Researcher: The target is an AraC family ligand binding domain-containing protein from Bacillota, possibly just one domain of it.

Target sequence: MQNYIFSNDFYKNIDLMVYTSGHEKCEPSHSYGPVVRTSYMFHYIHSGKGIYKCRDKTWHLKAGDMFLMIPQERIYYEADQDDPWEYSWIGLKGLKAEETIGRSTIFEDLVVHLPETSRIPRSFLACRLEE

Starting antibody Fv: VH: QVQLQESGPGLVKPSETLSLTCTVSGGSIKKGSLQWTWIRQSPGKGLEWIGHIKFTGNTYYNPSLKSRLTISIDTSKTQFSLKLSSVTAADTAIYYCVRIDPITDTAIWGQGTMVTVSS VL: DIQMTQSPSSLSASVGDRVTITCQASQDIANLLNWYQQKPGKAPKLLIYDATKLQTGVPSRFSGSGSGTDFTFTISSLQPEDIATYFCQHFDEDSQAFGGGTKVEIK

Modelled complex:
């Protein structure tokens, strides 16, 4: 059984499952949470810095990082005060999304570094261009 | 160590504006995670969240009070404040200011100040 | 708006007794629930966050359980210093709601 998180098949499947997306150049210290979501949400960081807290862990994130928010798990995130992040997000739903994400390493890891654009789901690139 | 102290008049007449200030000492008010919060406690309603503000100026209000409520923050004086207009006897309570940090999962409460609404 | 229903409103128990307090949320709040202790004349003190996690310095006789809509707070062996009112609190980014409180007394 193949791990989908870092394969071409995973990225193609993610784009097909996207039901919503967005982009934001955050103000200094812009924050979100504590909150739980009802859908899977990926955030990809284009530039700047911020923090992500989930599962009692706090990550300091930067450009090229991507983080996953899982349904019913408490999250918090915050843009850096001096070098606030700019990010895009995609929302995923349905049984295929649950099955694909649940089998991937990002379900356990929550954060991955993707410095090359060829590995970024097409929906992230489309959201940034629309801004 | 961070300490919060409420101040303001203990007696307010009906229809007037209740105005309180929370003075913060022993720490910075400029952390994005911090929720600078007002909570009140009365015999009839128990504990009730009034609202909170982040140092960036973003405010979050209890919908039941929103039309009468203003929370503001002065980062230069390390203070945040509450104004509640058109008060009635139902606004009689102990008012607490609270620093909530969802990153560290901590809450620091002031000692509380009693406000009585009476003619 | 999320409403918290807490029971009982009061109870009396003997030293060493197991004490149980419940809160029910009007909708699914996952684990976004805290438990506070308030001693007479004092501000509330946070005991438990995220429904089950013990705050630093809080004795291990205090515990919390539950998720979704039904939550339980337990004192495994009541001590004289535990005389207080206990509150549940739902807390998220843009709102908070408190239970009505439970006054705990020693017989």
């Amino acid at each position: 059984m193949q791990n989908y998180i870092f394969s071409n098949d995973f990225y193609k499947n993610i784009d097909l499952m996207v039901y919503t997306s967005g982009h934001e150049k955050c103000e200094p210290s812009h924050s979100y949470g504590p909150v739980v979501r009802t859908s899977y949400m990926f955030h990809y960081i284009h530039s700047g810095k911020g923090i992500y807290k989930c599962r009692d862990k706090t990550w300091h994130l930067k450009a090229g990082d991507m983080f996953l928010m899982i349904p019913q798990e408490r999250i918090y995130y915050e843009a850096d005060q001096d070098d606030p992040w700019e990010y895009s997000w995609i929302g995923l739903k349905g049984l295929k999304a649950e099955e694909t994400i649940g089998r991937s390493t990002i379900f356990e890891d929550l954060v991955v570094h993707l410095p090359e654009t060829s590995r970024i789901p097409r929906s992230f690139l489309a959201c940034r261009l629309e801004e | 160590q961070v300490q919060l102290q409420e101040s303001g008049p203990g007696l307010v007449k009906p229809s007037e504006t209740l105005s309180l200030t929370c003075t913060v000492s022993g720490g910075s008010i400029k952390k994005g995670s911090l929720q600078w919060t007002w909570i009140r406690q009365s015999p009839g309603k128990g504990l009730e969240w009034i609202g909170h503000i982040k140092f960036t100026g973003n405010t979050y209000y209890n919908p039941s009070l929103k039309s009468r409520l203003t929370i503001s923050i002065d980062t230069s004086k390390t203070q945040f404040s509450l104004k509640l207009s058109s008060v009635t006897a139902a606004d009689t309570a102990i008012y607490y200011c609270v620093r909530i940090d969802p990153i560290t999962d901590t809450a620091i409460w002031g000692q509380g100040t009693m406000v009585t609404v009476s003619s | 708006d999320i409403q918290m229903t807490q029971s009982p409103s009061s109870l009396s128990a003997s030293v060493g007794d197991r004490v149980t307090i419940t809160c029910q949320a009007s909708q699914d709040i996952a684990n976004l629930l805290n438990w506070y202790q308030q001693k007479p004349g004092k501000a509330p003190k946070l005991l438990i966050y995220d429904a089950t996690k013990l705050q630093t310095g809080v004795p291990s006789r205090f515990s919390g359980s539950g998720s979704g809509t039904d939550f339980t707070f337990t004192i495994s062996s009541l001590q004289p210093e535990d005389i207080a009112t206990y509150f549940c609190q739902h807390f998220d980014e843009d709102s908070q709601a408190f239970g009505g409180g439970t006054k705990v007394e020693i017989k």

How does the antibody sit?

Modeller: All structures and binding effects here are computed; none of these antibodies has been made or tested. H: and L: mark its heavy and light chains, unprefixed residues are the target's, and numbering is sequential along each chain.

H:Gly32 and H:Ser33 make backbone hydrogen bonds to the strand carrying Tyr76 and Glu78. H:Pro102 and H:Ile103 pack against Tyr76, while the light chain covers the loop from Gly33 to Val36. H:Asp105 forms salt bridges with Lys53 and Arg74. Each trial is compared with the reference, the best design so far.

Researcher: The first trial changes L:aspartate 50 to glutamine and L:aspartate 92 to tryptophan. What happens?

Modeller: L:Asp50 forms a salt bridge with Arg74, though near the like-charged Asp56, and L:Asp92 grazes Pro34. The pair scores below the reference. The tryptophan packs against Pro34, Val35, Val36 and Arg74, but the salt bridge goes, as do backbone hydrogen bonds from H:Ser33 to Tyr76 and H:Pro102 to Arg74. The added packing may not repay those losses, though neither mutation is isolated.

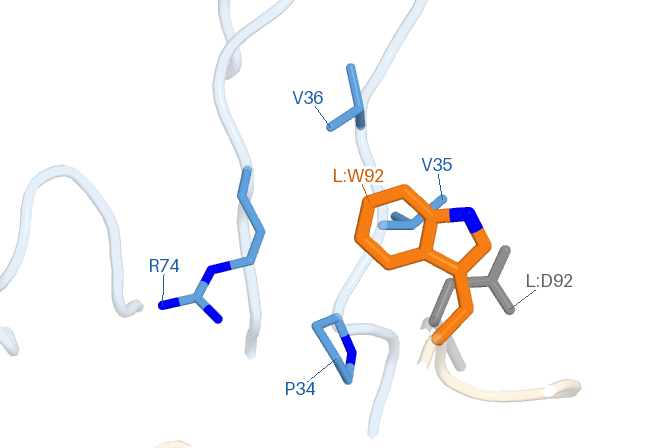
L:aspartate 92 to tryptophan beside Pro34, Val35, Val36 and Arg74, with the old side chain gray, the new one orange and target residues blue. These views use one predicted model apiece and draw its polar contacts as dashes; only those that persist from model to model count as bonds in the text.

Researcher: What about L:glutamate 93 to tyrosine?

Modeller: In CDR-L3, L:Glu93 lies against Tyr32 and Gly33 and hydrogen-bonds to the backbones of Gly33 and Pro34. The mutation is predicted to diminish binding greatly, leaving no reliable pose. A rigid ring probably cannot reproduce glutamate's fit along that backbone.

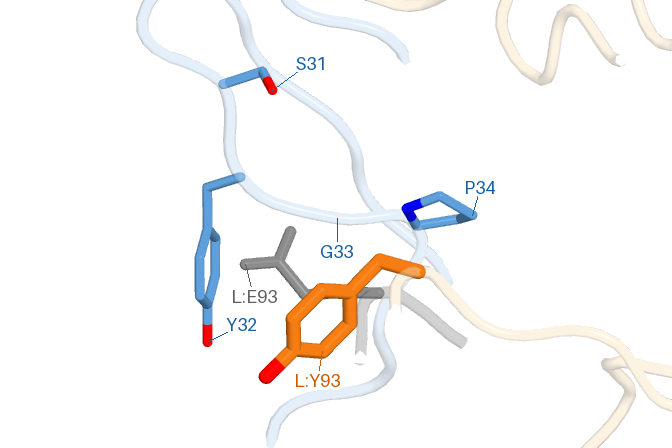
L:glutamate 93 to tyrosine, with Ser31, Tyr32, Gly33 and Pro34.

Researcher: And H:aspartate 105 to asparagine, with L:glutamate 93 to glycine?

Modeller: H:Asp105 pairs with Lys53 and Arg74, and L:Glu93 holds the Gly33 loop. This scores far below the reference, and the antibody's placement becomes uncertain. Asparagine lacks the charge for salt bridges and glycine has no side chain, so either could be responsible.

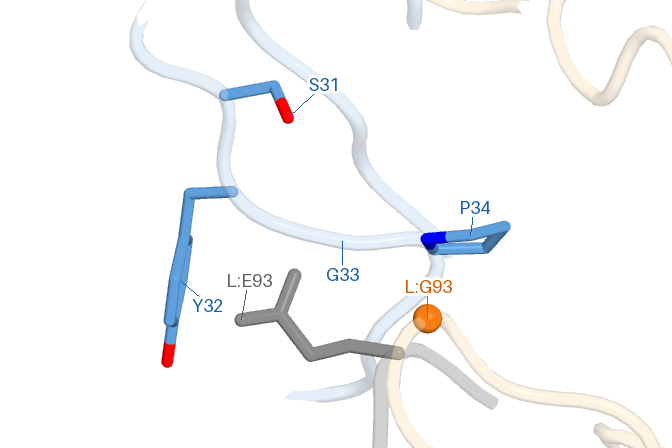
L:glutamate 93 to glycine, with Ser31, Tyr32, Gly33 and Pro34.

Researcher: How does H:serine 33 to alanine fare?

Modeller: This CDR-H1 serine rests on Tyr76, with backbone hydrogen bonds to Tyr76 and Glu78. Alanine is predicted to diminish binding sharply, and no dependable pose emerges. It could make the same backbone bonds, so perhaps the missing hydroxyl helps shape the loop.

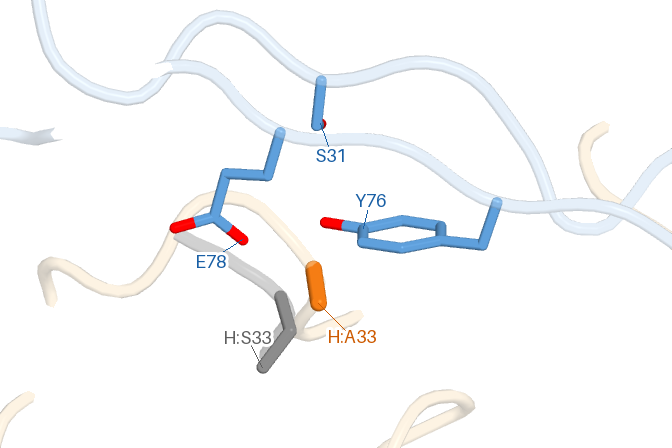
H:serine 33 to alanine, with Ser31, Tyr76 and Glu78.

Researcher: What does L:asparagine 31 to tryptophan do?

Modeller: L:Asn31, in CDR-L1, only brushes Arg74. The variant scores far below the reference, without a trustworthy pose. Tryptophan may be too bulky here, though the asparagine's faint contact offers little explanation.

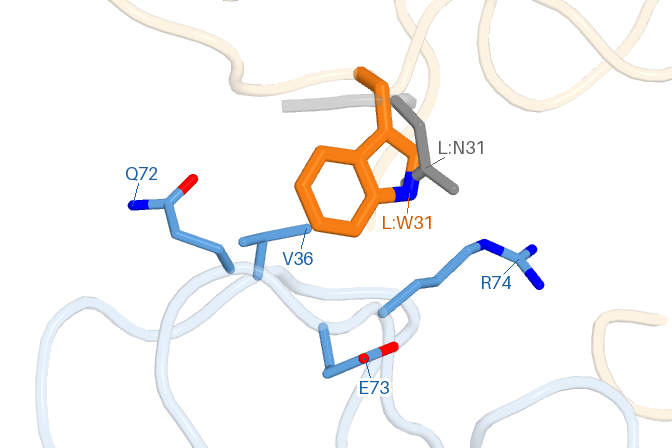
L:asparagine 31 to tryptophan, with Val36, Gln72, Glu73 and Arg74.

Researcher: And L:asparagine 31 to aspartate?

Modeller: Starting from that same faint contact with Arg74, this is predicted to diminish binding heavily. The pose is again unresolved, and the contacts do not say why. A nearby arginine does not guarantee that an acid will help.

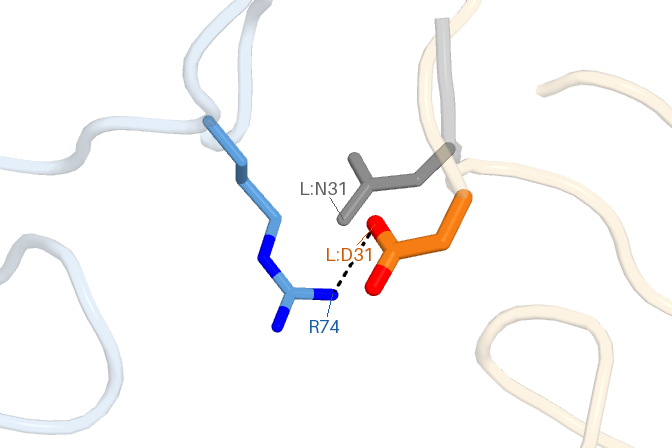
L:asparagine 31 to aspartate, with Arg74.

Researcher: What comes of H:serine 33 to glutamine?

Modeller: The serine lies against the Tyr76 and Glu78 strand. Glutamine scores far below it and yields no convincing pose. Polarity alone seems insufficient; the longer side chain may not fit where backbones approach closely.

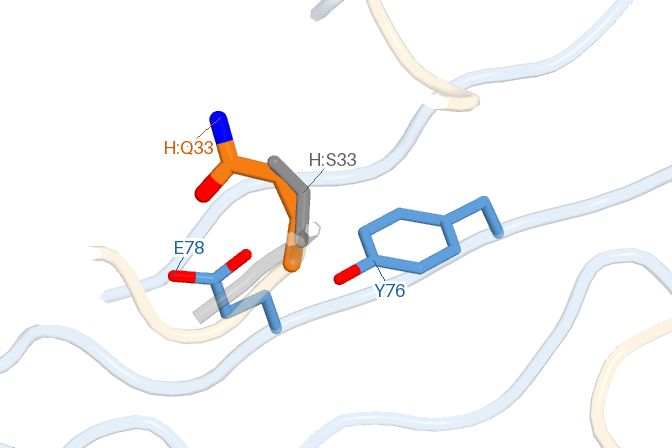
H:serine 33 to glutamine, laid onto the reference pose, with Tyr76 and Glu78.

Researcher: Take H:serine 33 to tryptophan, together with L:aspartate 92 to serine.

Modeller: H:Ser33 bonds to that strand, while L:Asp92 just reaches Pro34. Together the mutations are predicted to diminish binding severely, with no settled placement. The other H:Ser33 replacements make tryptophan the likelier cause, but the light-chain change cannot be judged separately.

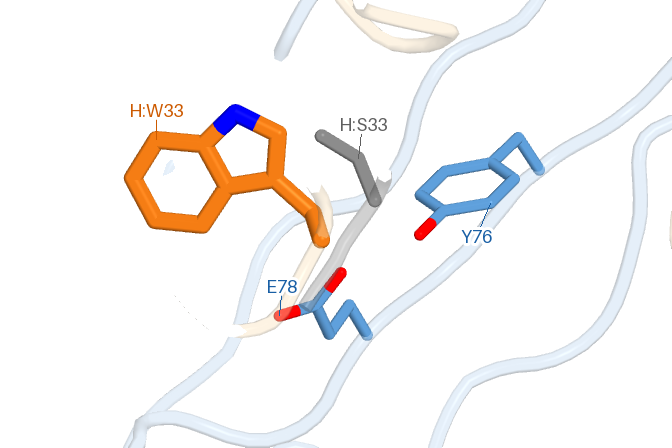
H:serine 33 to tryptophan, with Tyr76 and Glu78.

Researcher: What about L:aspartate 92 to asparagine?

Modeller: The aspartate has only its glancing contact with Pro34. Asparagine scores above it, and this design becomes the reference. The contact stays just as faint, so it does not explain the gain. Possibly it helps to shed a charge beside L:Glu93 while keeping the side chain's shape.

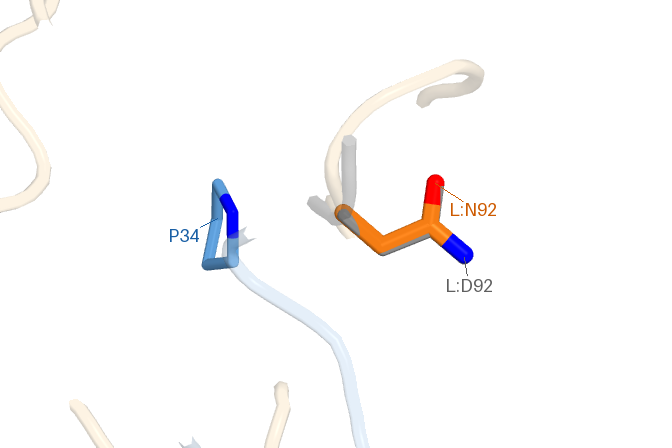
L:aspartate 92 to asparagine, with Pro34.

Researcher: How about H:glycine 32 to alanine, with L:asparagine 31 to isoleucine?

Modeller: In this reference, H:Gly32 makes backbone hydrogen bonds to Tyr76 and Glu78, and L:Asn31 skims Val36 and Arg74. The pair is predicted to boost binding, and both mutations carry forward. H:Ala32 packs against Ser29 and Glu78, although the glycine's hydrogen bonds and H:Ser33's bond to Glu78 disappear. L:Ile31 lightly touches Gln72 and Arg74. The added methyl may fill a small gap, but the credit cannot be divided.

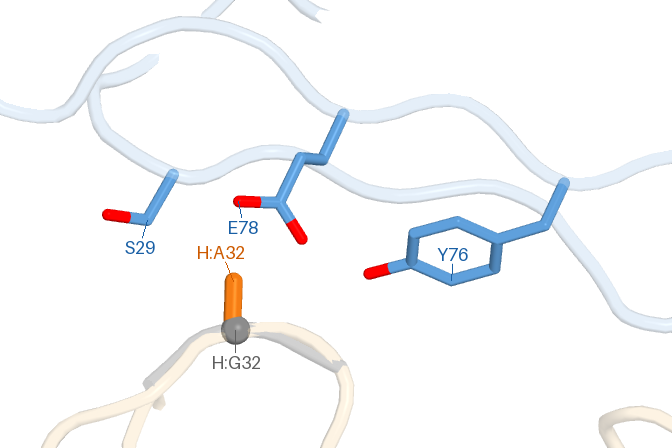
H:glycine 32 to alanine, with Ser29, Tyr76 and Glu78.

Researcher: And H:proline 102 to valine?

Modeller: This CDR-H3 proline packs against Pro34 and Tyr76, and its backbone hydrogen-bonds to Lys53 and Arg74. Valine scores above the reference, and the design carrying it takes over. Those contacts all remain, while H:Ala32 gains a backbone hydrogen bond to Tyr76 and H:Lys54 bonds to the backbone of Ser31. Valine is still compact and hydrophobic, and removing proline's ring may let the heavy chain settle better.

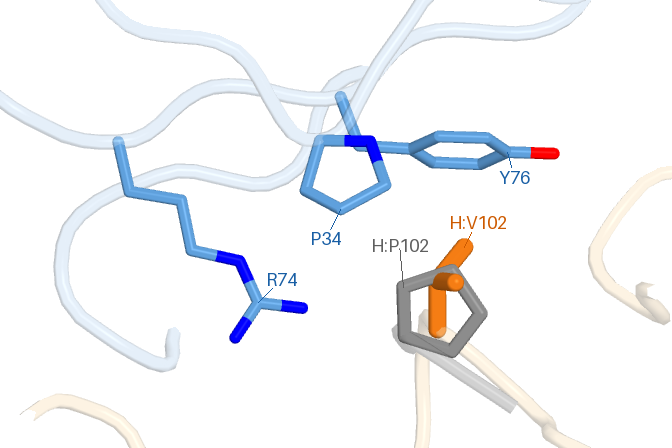
H:proline 102 to valine, with Pro34, Arg74 and Tyr76.

Researcher: What follows from H:glutamine 35 to aspartate?

Modeller: H:Gln35 grazes Gly33 and Pro34. The mutation scores about level with the reference and is not kept. The shorter aspartate makes no lasting target contact. Elsewhere, L:Tyr49 gains a hydrogen bond to Asp56 and H:Lys54 loses its bonds to Ser31, changes that may offset each other.

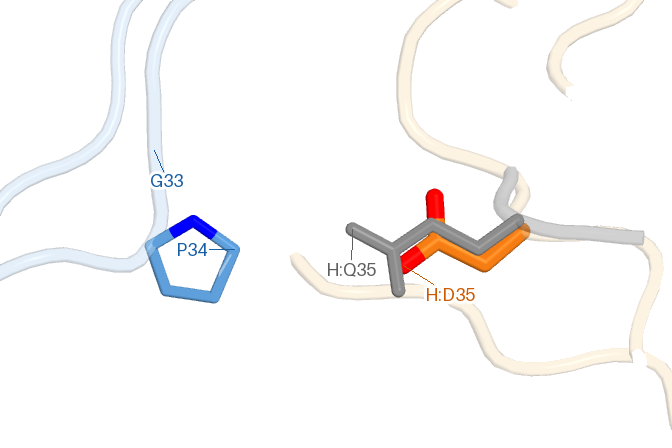
H:glutamine 35 to aspartate, with Gly33 and Pro34.

Researcher: Consider H:threonine 56 to asparagine, with L:phenylalanine 91 to tyrosine.

Modeller: H:Thr56 rests on Ser29, and L:Phe91 on Pro34. Predicted binding is essentially unchanged, so the reference stays. The tyrosine keeps the ring against Pro34 and adds a hydrogen bond to Arg74. However, the asparagine hardly reaches Ser29, and H:Lys54 loses its bond to the Ser31 backbone, so the effects may cancel.

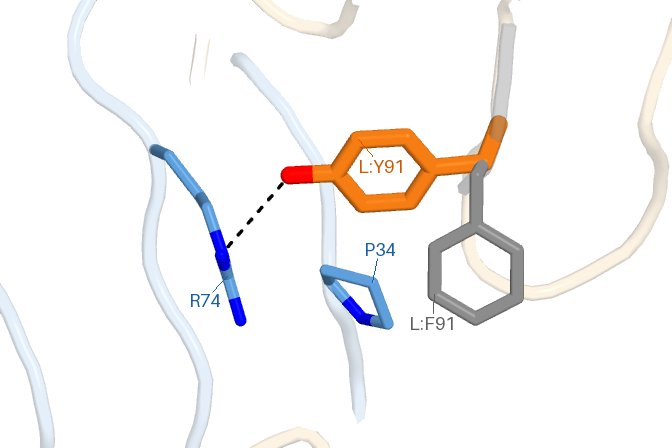
L:phenylalanine 91 to tyrosine, with Pro34 and Arg74.

Researcher: And L:tyrosine 49 to histidine, with L:lysine 53 to tyrosine?

Modeller: The framework residue L:Tyr49 brushes Asp56, while L:Lys53 packs against it and forms a salt bridge. The pair scores roughly even with the reference, and neither mutation is kept. Histidine stays marginal, and the new tyrosine packs on Asp56 without a salt bridge. H:Ile103 gains contact with Ile51 and L:Glu93 with Pro34, while L:Leu32 leaves Val35 and H:Lys54 loses its Ser31 backbone bond. That salt bridge appears replaceable, at least in this combination.

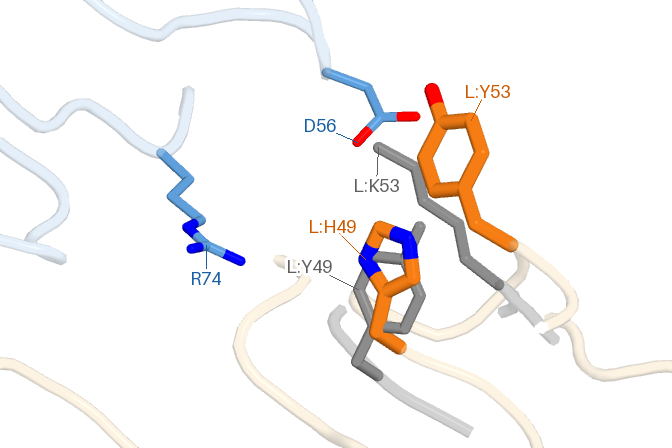
L:lysine 53 to tyrosine and L:tyrosine 49 to histidine, with Asp56 and Arg74.

Researcher: Which design comes out best overall?

Modeller: The one carrying H:Ala32, H:Val102, L:Ile31 and L:Asn92. It scores far above the start, with a confidently predicted interface.

Final sequences: VH: QVQLQESGPGLVKPSETLSLTCTVSGGSIKKASLQWTWIRQSPGKGLEWIGHIKFTGNTYYNPSLKSRLTISIDTSKTQFSLKLSSVTAADTAIYYCVRIDVITDTAIWGQGTMVTVSS VL: DIQMTQSPSSLSASVGDRVTITCQASQDIAILLNWYQQKPGKAPKLLIYDATKLQTGVPSRFSGSGSGTDFTFTISSLQPEDIATYFCQHFNEDSQAFGGGTKVEIK

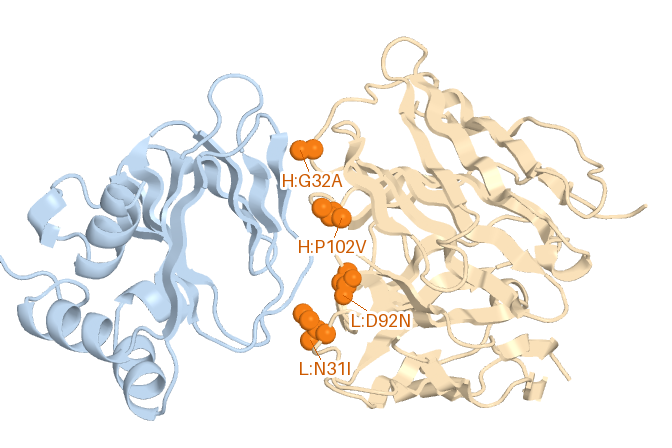
The final complex, with the target pale blue, the antibody pale orange and side chains that differ from the start as orange spheres.

Researcher: So what does this target want from a binder?

Modeller: The predictions favor a close fit against the Tyr76 strand, with alanine at H:32, serine at H:33, and the hydrophobic H:Val102 and H:Ile103 against Tyr76. Along the target's loop, they favor L:Glu93 at Gly33, an aromatic ring at L:91 on Pro34, and L:Leu32 over Val35 and Val36. Neutral asparagine is preferred to aspartate at L:92. Isoleucine suits L:31, though it appears only alongside H:Ala32.

The best design also keeps H:Asp105 paired with Lys53 and Arg74, and L:Asp50 with Arg74. Designs that neutralize either acid score lower, although each carries a second mutation. The predictions argue against replacing H:Ser33 or L:Glu93, and against tryptophan or aspartate at L:31. Here, modest changes to side chains fare better than added bulk.